# A nanobody against a bacterial short-chain dehydrogenase

A lone phenylalanine sits on a helix in this site, which also takes in a neighbouring helix, a strand and adjoining loops. The target is a bacterial NAD(P)-dependent dehydrogenase of the short-subunit alcohol dehydrogenase family.

Target sequence: MDVLINSAGIAALAPAEELSLDAWNRTMAVNLSGTFFMSQAVGRHMLAAGRGKIINLASQAASVGLVEHAAYCASKAGVVGLTKVLATEWAGRGVTANCISPTVVLTDLGRKAWAGEKGEAAKREIPVGRFALPREVAGAALFLASGASDMINGADLVVDGGYTIR

Starting nanobody: QVQLQESGGGLVQPGGSLRLSCAASGRFSQIIQMSWFRQAPGKEREFVAVASWTGTSPFYADSVQGRFTVSRDDAKNTVYLQMNSLKPEDTAVYYCAILVLGESGRVQRYWGQGTQVTVSA

Folding the sequences together gives this model.
């Protein structure tokens, strides 16, 4: 099965007025340019084969403003936008492209970044009342990688416990 | 001002193994993507494998899936291609390619000079 999953993501947090040019450039290069050019290189192969599925990890940050996340939010919104272009241009040649937009995911880094009251406050803003587990995001990716999702194209599958609907 | 040093090519019998490496040096802010391509005589350059960045799984061309493994060592700015169960049709010049964020903020792709892999009985 020809499946590409792009999960690259870094965040450089700063108040918007203090975000450095370097932090902006690095965030955009890794999260957005990296996702696009990985999709391009692999997508050329998928188009030649006439089949493929591209799954790009966006974020709740693609649809809501998070304090101190200016570059991250911009980059993840860009991932949603570029995924729609890939979906539109490539579907007639057997390649689909979709996003997953999770809330905070409890990786080792996520646990450290959201420890304490900051994390507890963030959980209270999520209707389900907790952060996502890595396996819950992997499950969404598995579905989008399967034939069951062949008519899903250009979509953003939200895995955020209801955070972004309120 | 990025330089790529490829190594590890050579002559091998069918069924054999080779390990290619490609080290990047020079001035850049960030390496984003590291990949391998190959070009057989009289053919166009074709995709072989791309190493992941930050938790992304690597991806392989169908013709090498299960036989080749790509990996990277970010501390050394180096990408590797372990090639097992080599076949005569794997004979080609192998090129590494990297995508970098330059210090100026521009994203650019660089290619190595290539290393010859020959698989013959």
């Amino acid at each position: 099965m020809d499946v590409l999953i792009n999960s690259a993501g870094i965040a450089a947090l700063a108040p918007a007025e203090e975000l450095s040019l370097d932090a902006w450039n690095r965030t955009m290069a890794v999260n957005l340019s990296g996702t696009f050019f990985m999709s391009q290189a692999v997508g050329r192969h998928m188009l030649a084969a006439g089949r493929g599925k591209i799954i790009n990890l966006a974020s709740q940050a693609a649809s809501v403003g998070l304090v101190e996340h200016a570059a991250y939010c911009a980059s993840k919104a860009g991932v949603v936008g570029l995924t729609k272009v890939l979906a539109t241009e490539w579907a007639g040649r057997g390649v689909t492209a979709n996003c997953i937009s999770p809330t905070v995911v409890l990786t080792d880094l996520g646990r450290k970044a959201w420890a304490g009251e900051k994390g507890e406050a963030a959980k209270r803003e999520i209707p389900v009342g907790r952060f996502a587990l890595p396996r819950e995001v992997a499950g969404a990716a598995l579905f989008l990688a399967s034939g069951a999702s062949d008519m899903i194209n250009g979509a953003d599958l939200v895995v955020d416990g209801g955070y972004t609907i309120r | 001002q990025v330089q790529l040093q490829e190594s590890g090519g050579g002559l091998v019998q069918p069924g054999g193994s080779l390990r290619l490496s490609c080290a990047a040096s020079g001035r850049f802010s960030q390496i984003i993507q590291m990949s391998w391509f190959r070009q057989a005589p009289g053919k166009e350059r074709e995709f072989v494998a791309v190493a992941s960045w930050t938790g992304t799984s690597p991806f392989y061309a169908d013709s090498v899936q299960g036989r080749f493994t790509v990996s990277r060592d970010d501390a050394k700015n180096t990408v590797y291609l372990q090639m097992n169960s080599l076949k005569p049709e794997d004979t080609a010049v192998y090129y590494c390619a990297i995508l970098v964020l330059g210090e100026s903020g521009r994203v650019q792709r660089y290619w190595g000079q290539g290393t010859q892999v020959t698989v013959s009985a």

All structures and binding effects described here come from computation, not experiment. Numbering runs sequentially along each chain and follows no antibody scheme. Each step makes one substitution in the incumbent, the best nanobody so far, and is judged against it.

## CDR3 and CDR1 on the helices

What does G105L do in CDR3? It brings a large predicted loss. The glycine only grazes target N25, and with leucine the nanobody has no reliable pose. This spot may tolerate little bulk, or the loop may need glycine's flexibility.

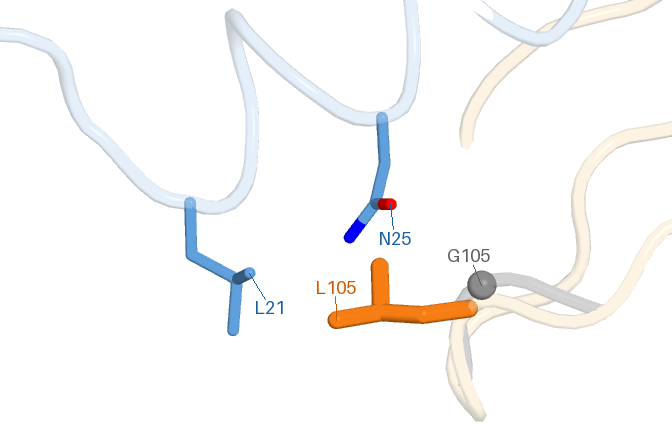
G105L near target L21 and N25, with the old side chain gray, the new one orange and target residues blue. Only one of the repeated predictions is pictured each time, with dashes for its possible hydrogen bonds; the text counts only contacts that most of the models share.

How does Q33I fare in CDR1? It outperforms the starting design in silico and becomes the incumbent. Glutamine packs against target M38, while isoleucine covers both G34 and M38. A hydrocarbon side chain probably suits this nonpolar patch better than an amide. Elsewhere, binder F47 and V107 reach target V42 and A29 respectively, while binder G55 loses a hydrogen bond and F59 some packing.

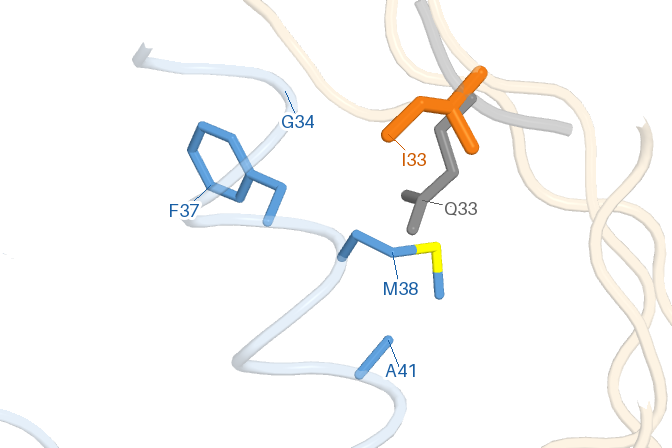
Q33I with target G34, F37, M38 and A41.

Next door, what follows from I32D? The modelled interface deteriorates sharply. Isoleucine rests on target A29 and V30, whereas the aspartate variant cannot be placed with confidence. The likely cost is stripping water from a charge that these nonpolar residues cannot compensate.

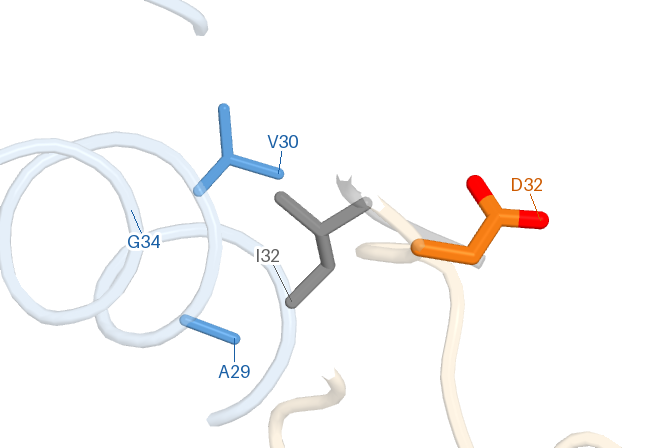
I32D, laid onto the earlier design's pose, with target A29, V30 and G34.

## CDR2 and CDR1 around the target's loop and helix

What comes of T54S in CDR2? The result is a predicted gain, and serine is carried forward. Threonine lies against target I10 and V30, while serine settles against A8. Dropping a methyl group may let CDR2 sit more comfortably beside this target loop.

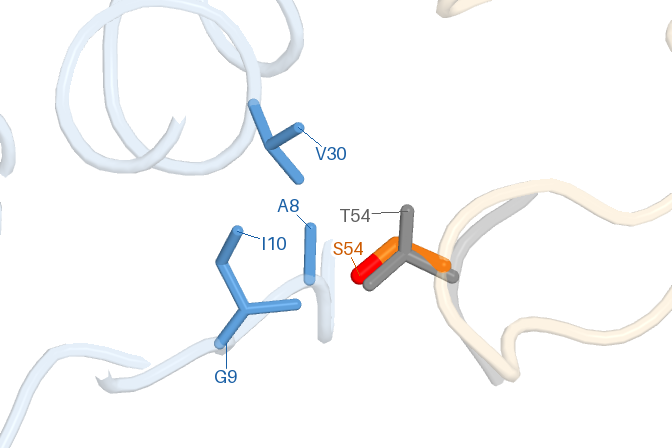
T54S with target A8, G9, I10 and V30.

How does CDR1 respond to Q30D? Predicted binding is essentially unchanged, so glutamine stays. In this incumbent it only brushes target R26 and V30, while aspartate forms a salt bridge with R26. Such a pair may repay little more than the cost of displacing water.

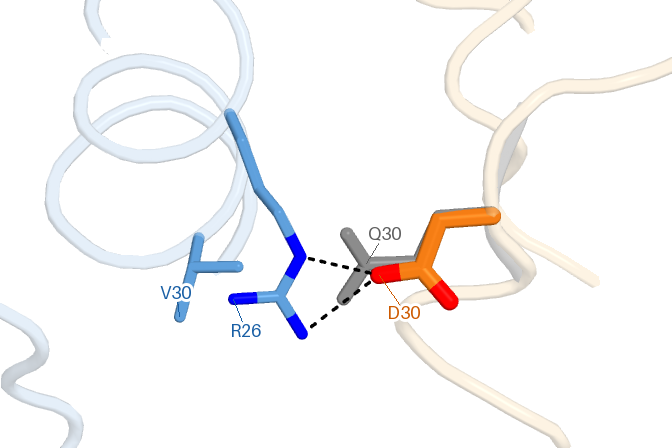
Q30D with target R26 and V30.

Back in CDR2, what about S54N? It underperforms in silico. Asparagine keeps serine's contact with target A8 and adds V30, but binder T56 stops packing against target S7. Both threonine and asparagine reach V30 and trail serine, which suggests that a small side chain fits best.

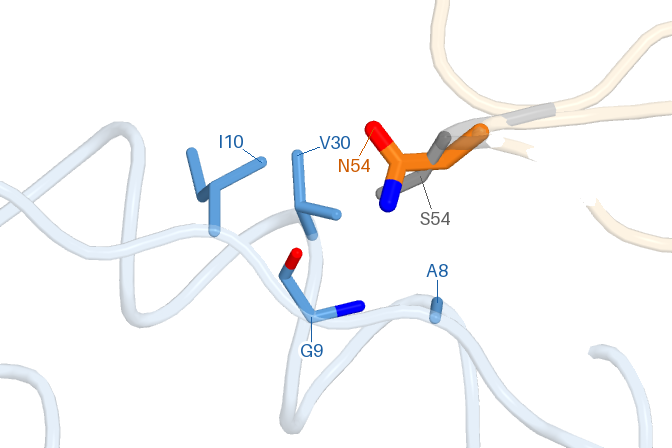
S54N with target A8, G9, I10 and V30.

Further along CDR2, what does P58T do? The modelled interface improves, giving a new incumbent. Proline has no lasting target contact, and threonine merely skims target L4. However, the pose shifts, and binder S57 now hydrogen-bonds to the backbone of target I5 and S7. Removing proline's ring may free CDR2 to line up with the strand. That apparently outweighs the packing lost between binder I32, F37 and F47 and target V30, A41 and V42, respectively.

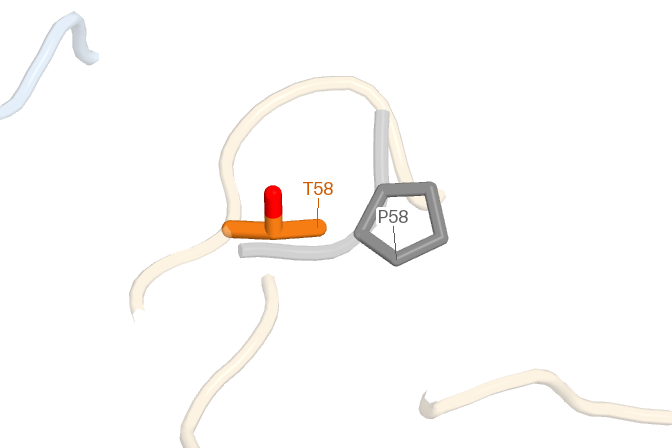
P58T, with no target residue close enough to be drawn.

## Around target N25 and S7

What is the effect of L101Y in CDR3? It gives a predicted loss. Like leucine, tyrosine packs against target N25, R26 and A29, and it adds a hydrogen bond to D22. Binder I32 and V107 also gain packing, but the hydrogen bond that binder Q30 by now makes to target R26 disappears. The ring may disturb the arrangement around that arginine.

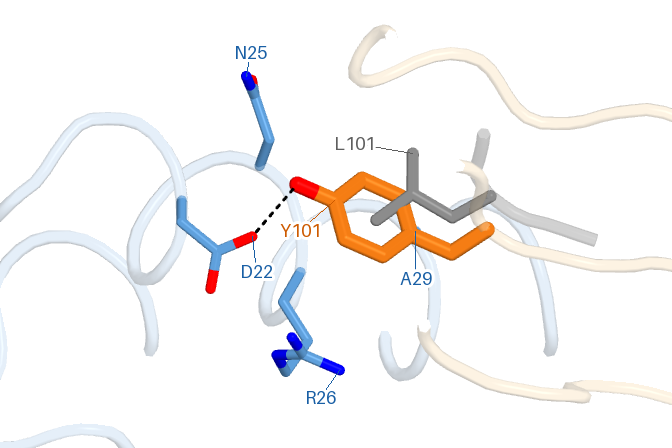
L101Y with target D22, N25, R26 and A29.

And L101Q at the same position? This variant underperforms in silico as well. Glutamine hydrogen-bonds to the backbone of target N25 but retains only A29 from leucine's packing. Binder Q30 again loses its bond to target R26, and binder R109 approaches the similarly charged target R44. Leucine's nonpolar fit seems worth more than either new hydrogen bond.

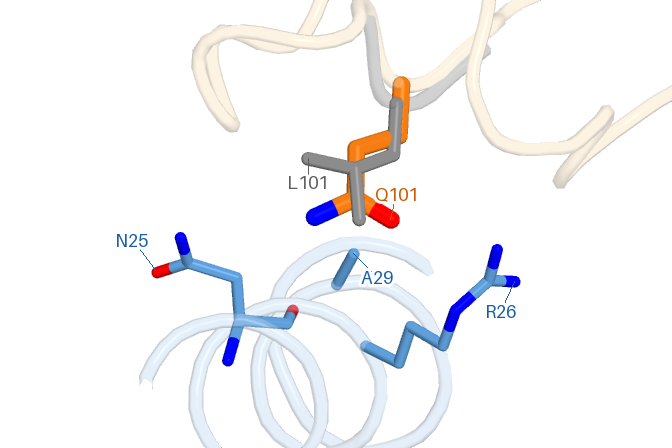
L101Q with target N25, R26 and A29.

What happens with T56E in CDR2? The modelled interface holds level, and threonine is retained. Its hydroxyl hydrogen-bonds to target S7, which glutamate hardly contacts. That bond therefore appears dispensable.

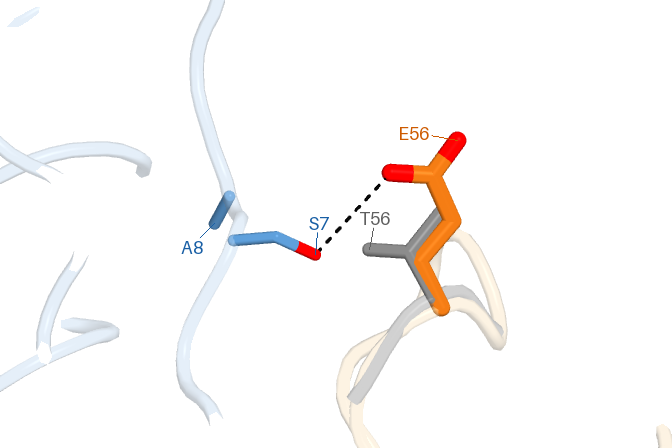
T56E with target S7 and A8.

How does G105T fare in CDR3? The outcome is a predicted loss. Threonine turns glycine's glancing contact with target N25 into real packing, but binder F59, over in CDR2, lets go of target L4. Since leucine also loses here, the loop probably needs glycine's small size or backbone freedom.

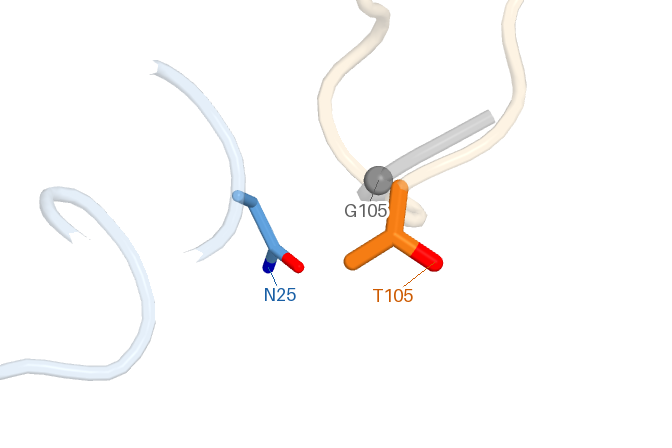
G105T with target N25.

## CDR2 along the strand

What does T58I change? Predicted binding stays about the same, and the incumbent stands. A faint contact with target L4 gives way to an equally faint one with M1. Threonine's hydroxyl thus seems unnecessary, consistent with the earlier gain coming from proline's removal.

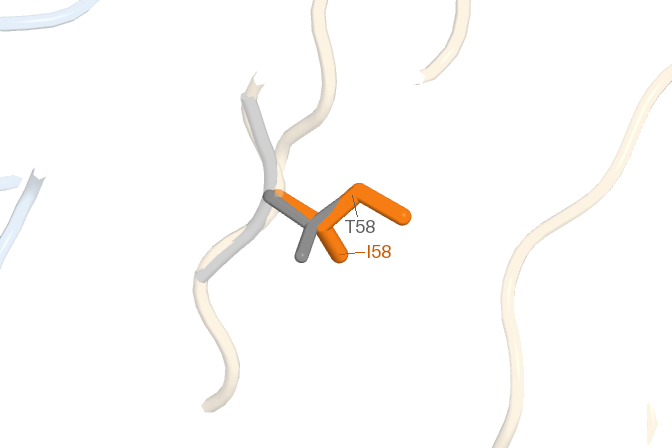
T58I, with no target residue near enough to be shown.

What about its neighbour, with S57I? The predicted loss is large. Isoleucine packs against target N6, S7 and A8, but serine's hydrogen bonds to the I5 and S7 backbone vanish, and binder F59 loses target V3. A hydrocarbon side chain cannot satisfy backbone polar groups and may cover them without offering a partner.

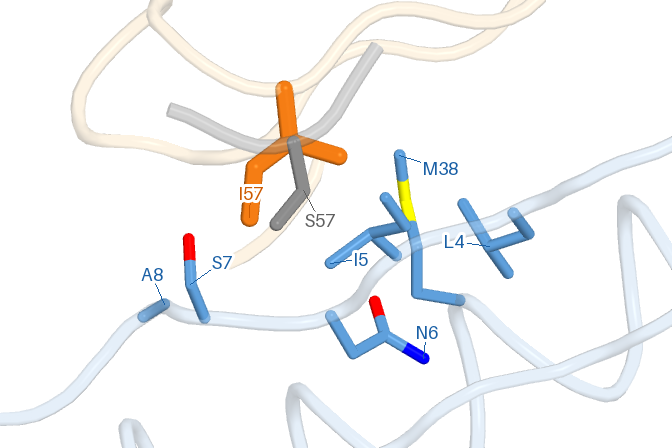
S57I with target L4, I5, N6, S7, A8 and M38.

Where does F59L leave the design? It underperforms by a wide margin in silico. Phenylalanine spans target D2, V3, L4, V42 and M46, whereas leucine reaches only M1 and V42. Binder D62 also loses its salt bridge with target R51, though it escapes the like charge of target D2. The broad ring probably anchors this end of the interface by bridging strand and helix.

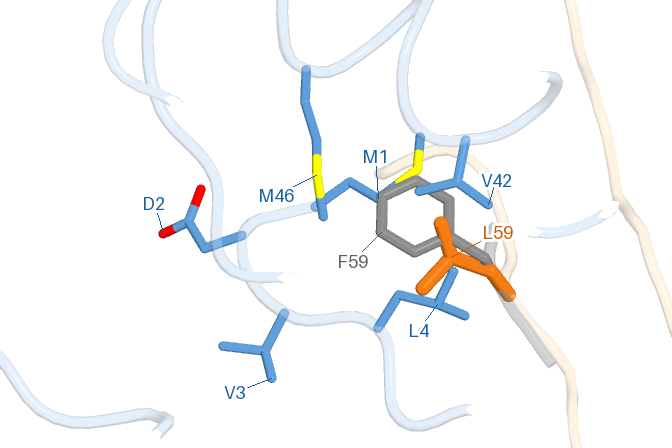
F59L with target M1, D2, V3, L4, V42 and M46.

## The helical face

In CDR1, what results from I33V? There is no appreciable predicted change, and isoleucine remains. It contacts target G34, F37 and M38, while valine keeps only M38. With glutamine trailing isoleucine earlier, nonpolar character seems to count for more than reach.

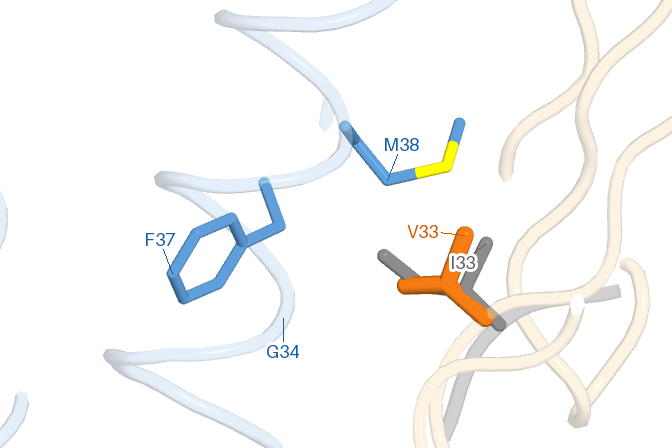
I33V with target G34, F37 and M38.

How does CDR3 take V107A? The modelled interface deteriorates markedly. Valine only lightly touches target A29 and S33, and alanine has no persistent contact. So small a difference does not explain the size of the loss; valine may help shape CDR3 itself.

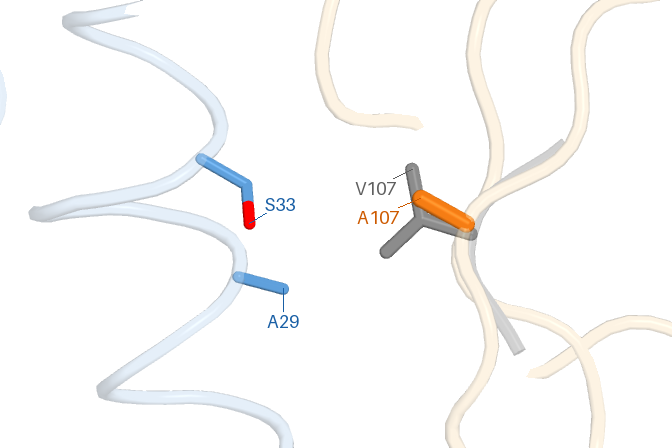
V107A with target A29 and S33.

What does L101P do to the same loop? It produces a large predicted loss. Proline keeps target A29 but gives up leucine's packing on N25 and R26. Binder I32, G105 and V107 gain contacts, yet binder F59 slips off target V3 and L4, and binder D62 loses its salt bridge. Proline's constrained backbone may reshape CDR3 and shift the whole nanobody.

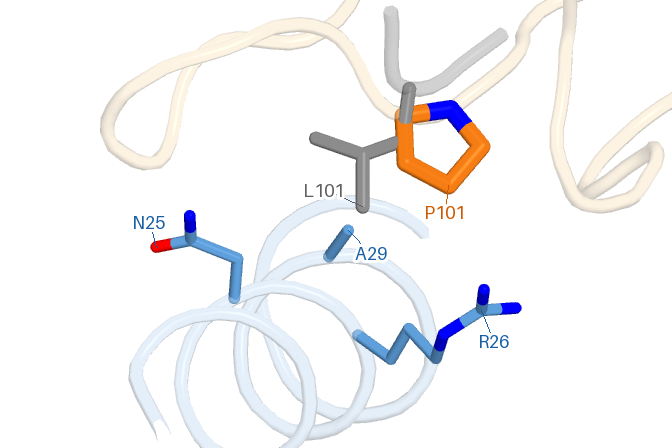
L101P with target N25, R26 and A29.

## The whole interface

The best design carries Q33I, T54S and P58T. It far outperforms the starting nanobody in silico, and its interface is predicted with confidence.

Final nanobody: QVQLQESGGGLVQPGGSLRLSCAASGRFSQIIIMSWFRQAPGKEREFVAVASWSGTSTFYADSVQGRFTVSRDDAKNTVYLQMNSLKPEDTAVYYCAILVLGESGRVQRYWGQGTQVTVSA

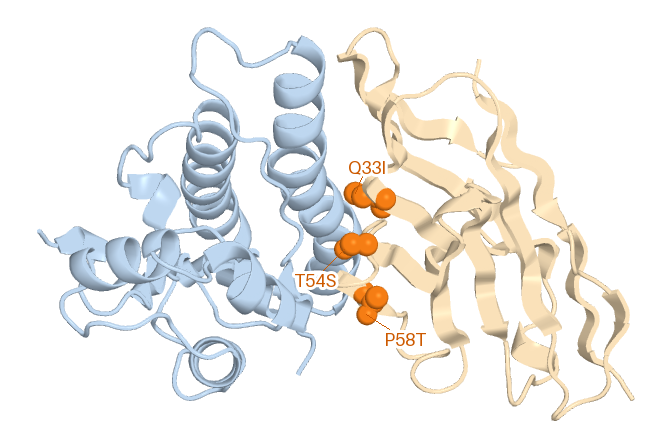
The final complex, with the target pale blue, the binder pale orange and the side chains that differ from the start as orange spheres.

On the helices, the predictions favor nonpolar binder side chains: isoleucine at 32 against target A29, isoleucine or valine at 33 against M38, and leucine at 101 across N25, R26 and A29. Binder L99 on target F37 and V50 on target M38 extend this packing, though neither is varied. CDR3 does best keeping G105 and V107.

Along the strand and its loop, the predictions favor a small residue at binder position 54, serine at 57 to bond with the target backbone, threonine or isoleucine in place of proline at 58, and phenylalanine at 59 to bridge strand and helix. Positions 30 and 56 accept the acidic residues tried, without predicted benefit.

The changes to avoid, by these predictions, are a negative charge at 32, bulk at 54 or 105, a bulky hydrophobe at 57, smaller side chains at 59 or 107, and trading leucine's fit at 101 for a hydrogen bond or a proline.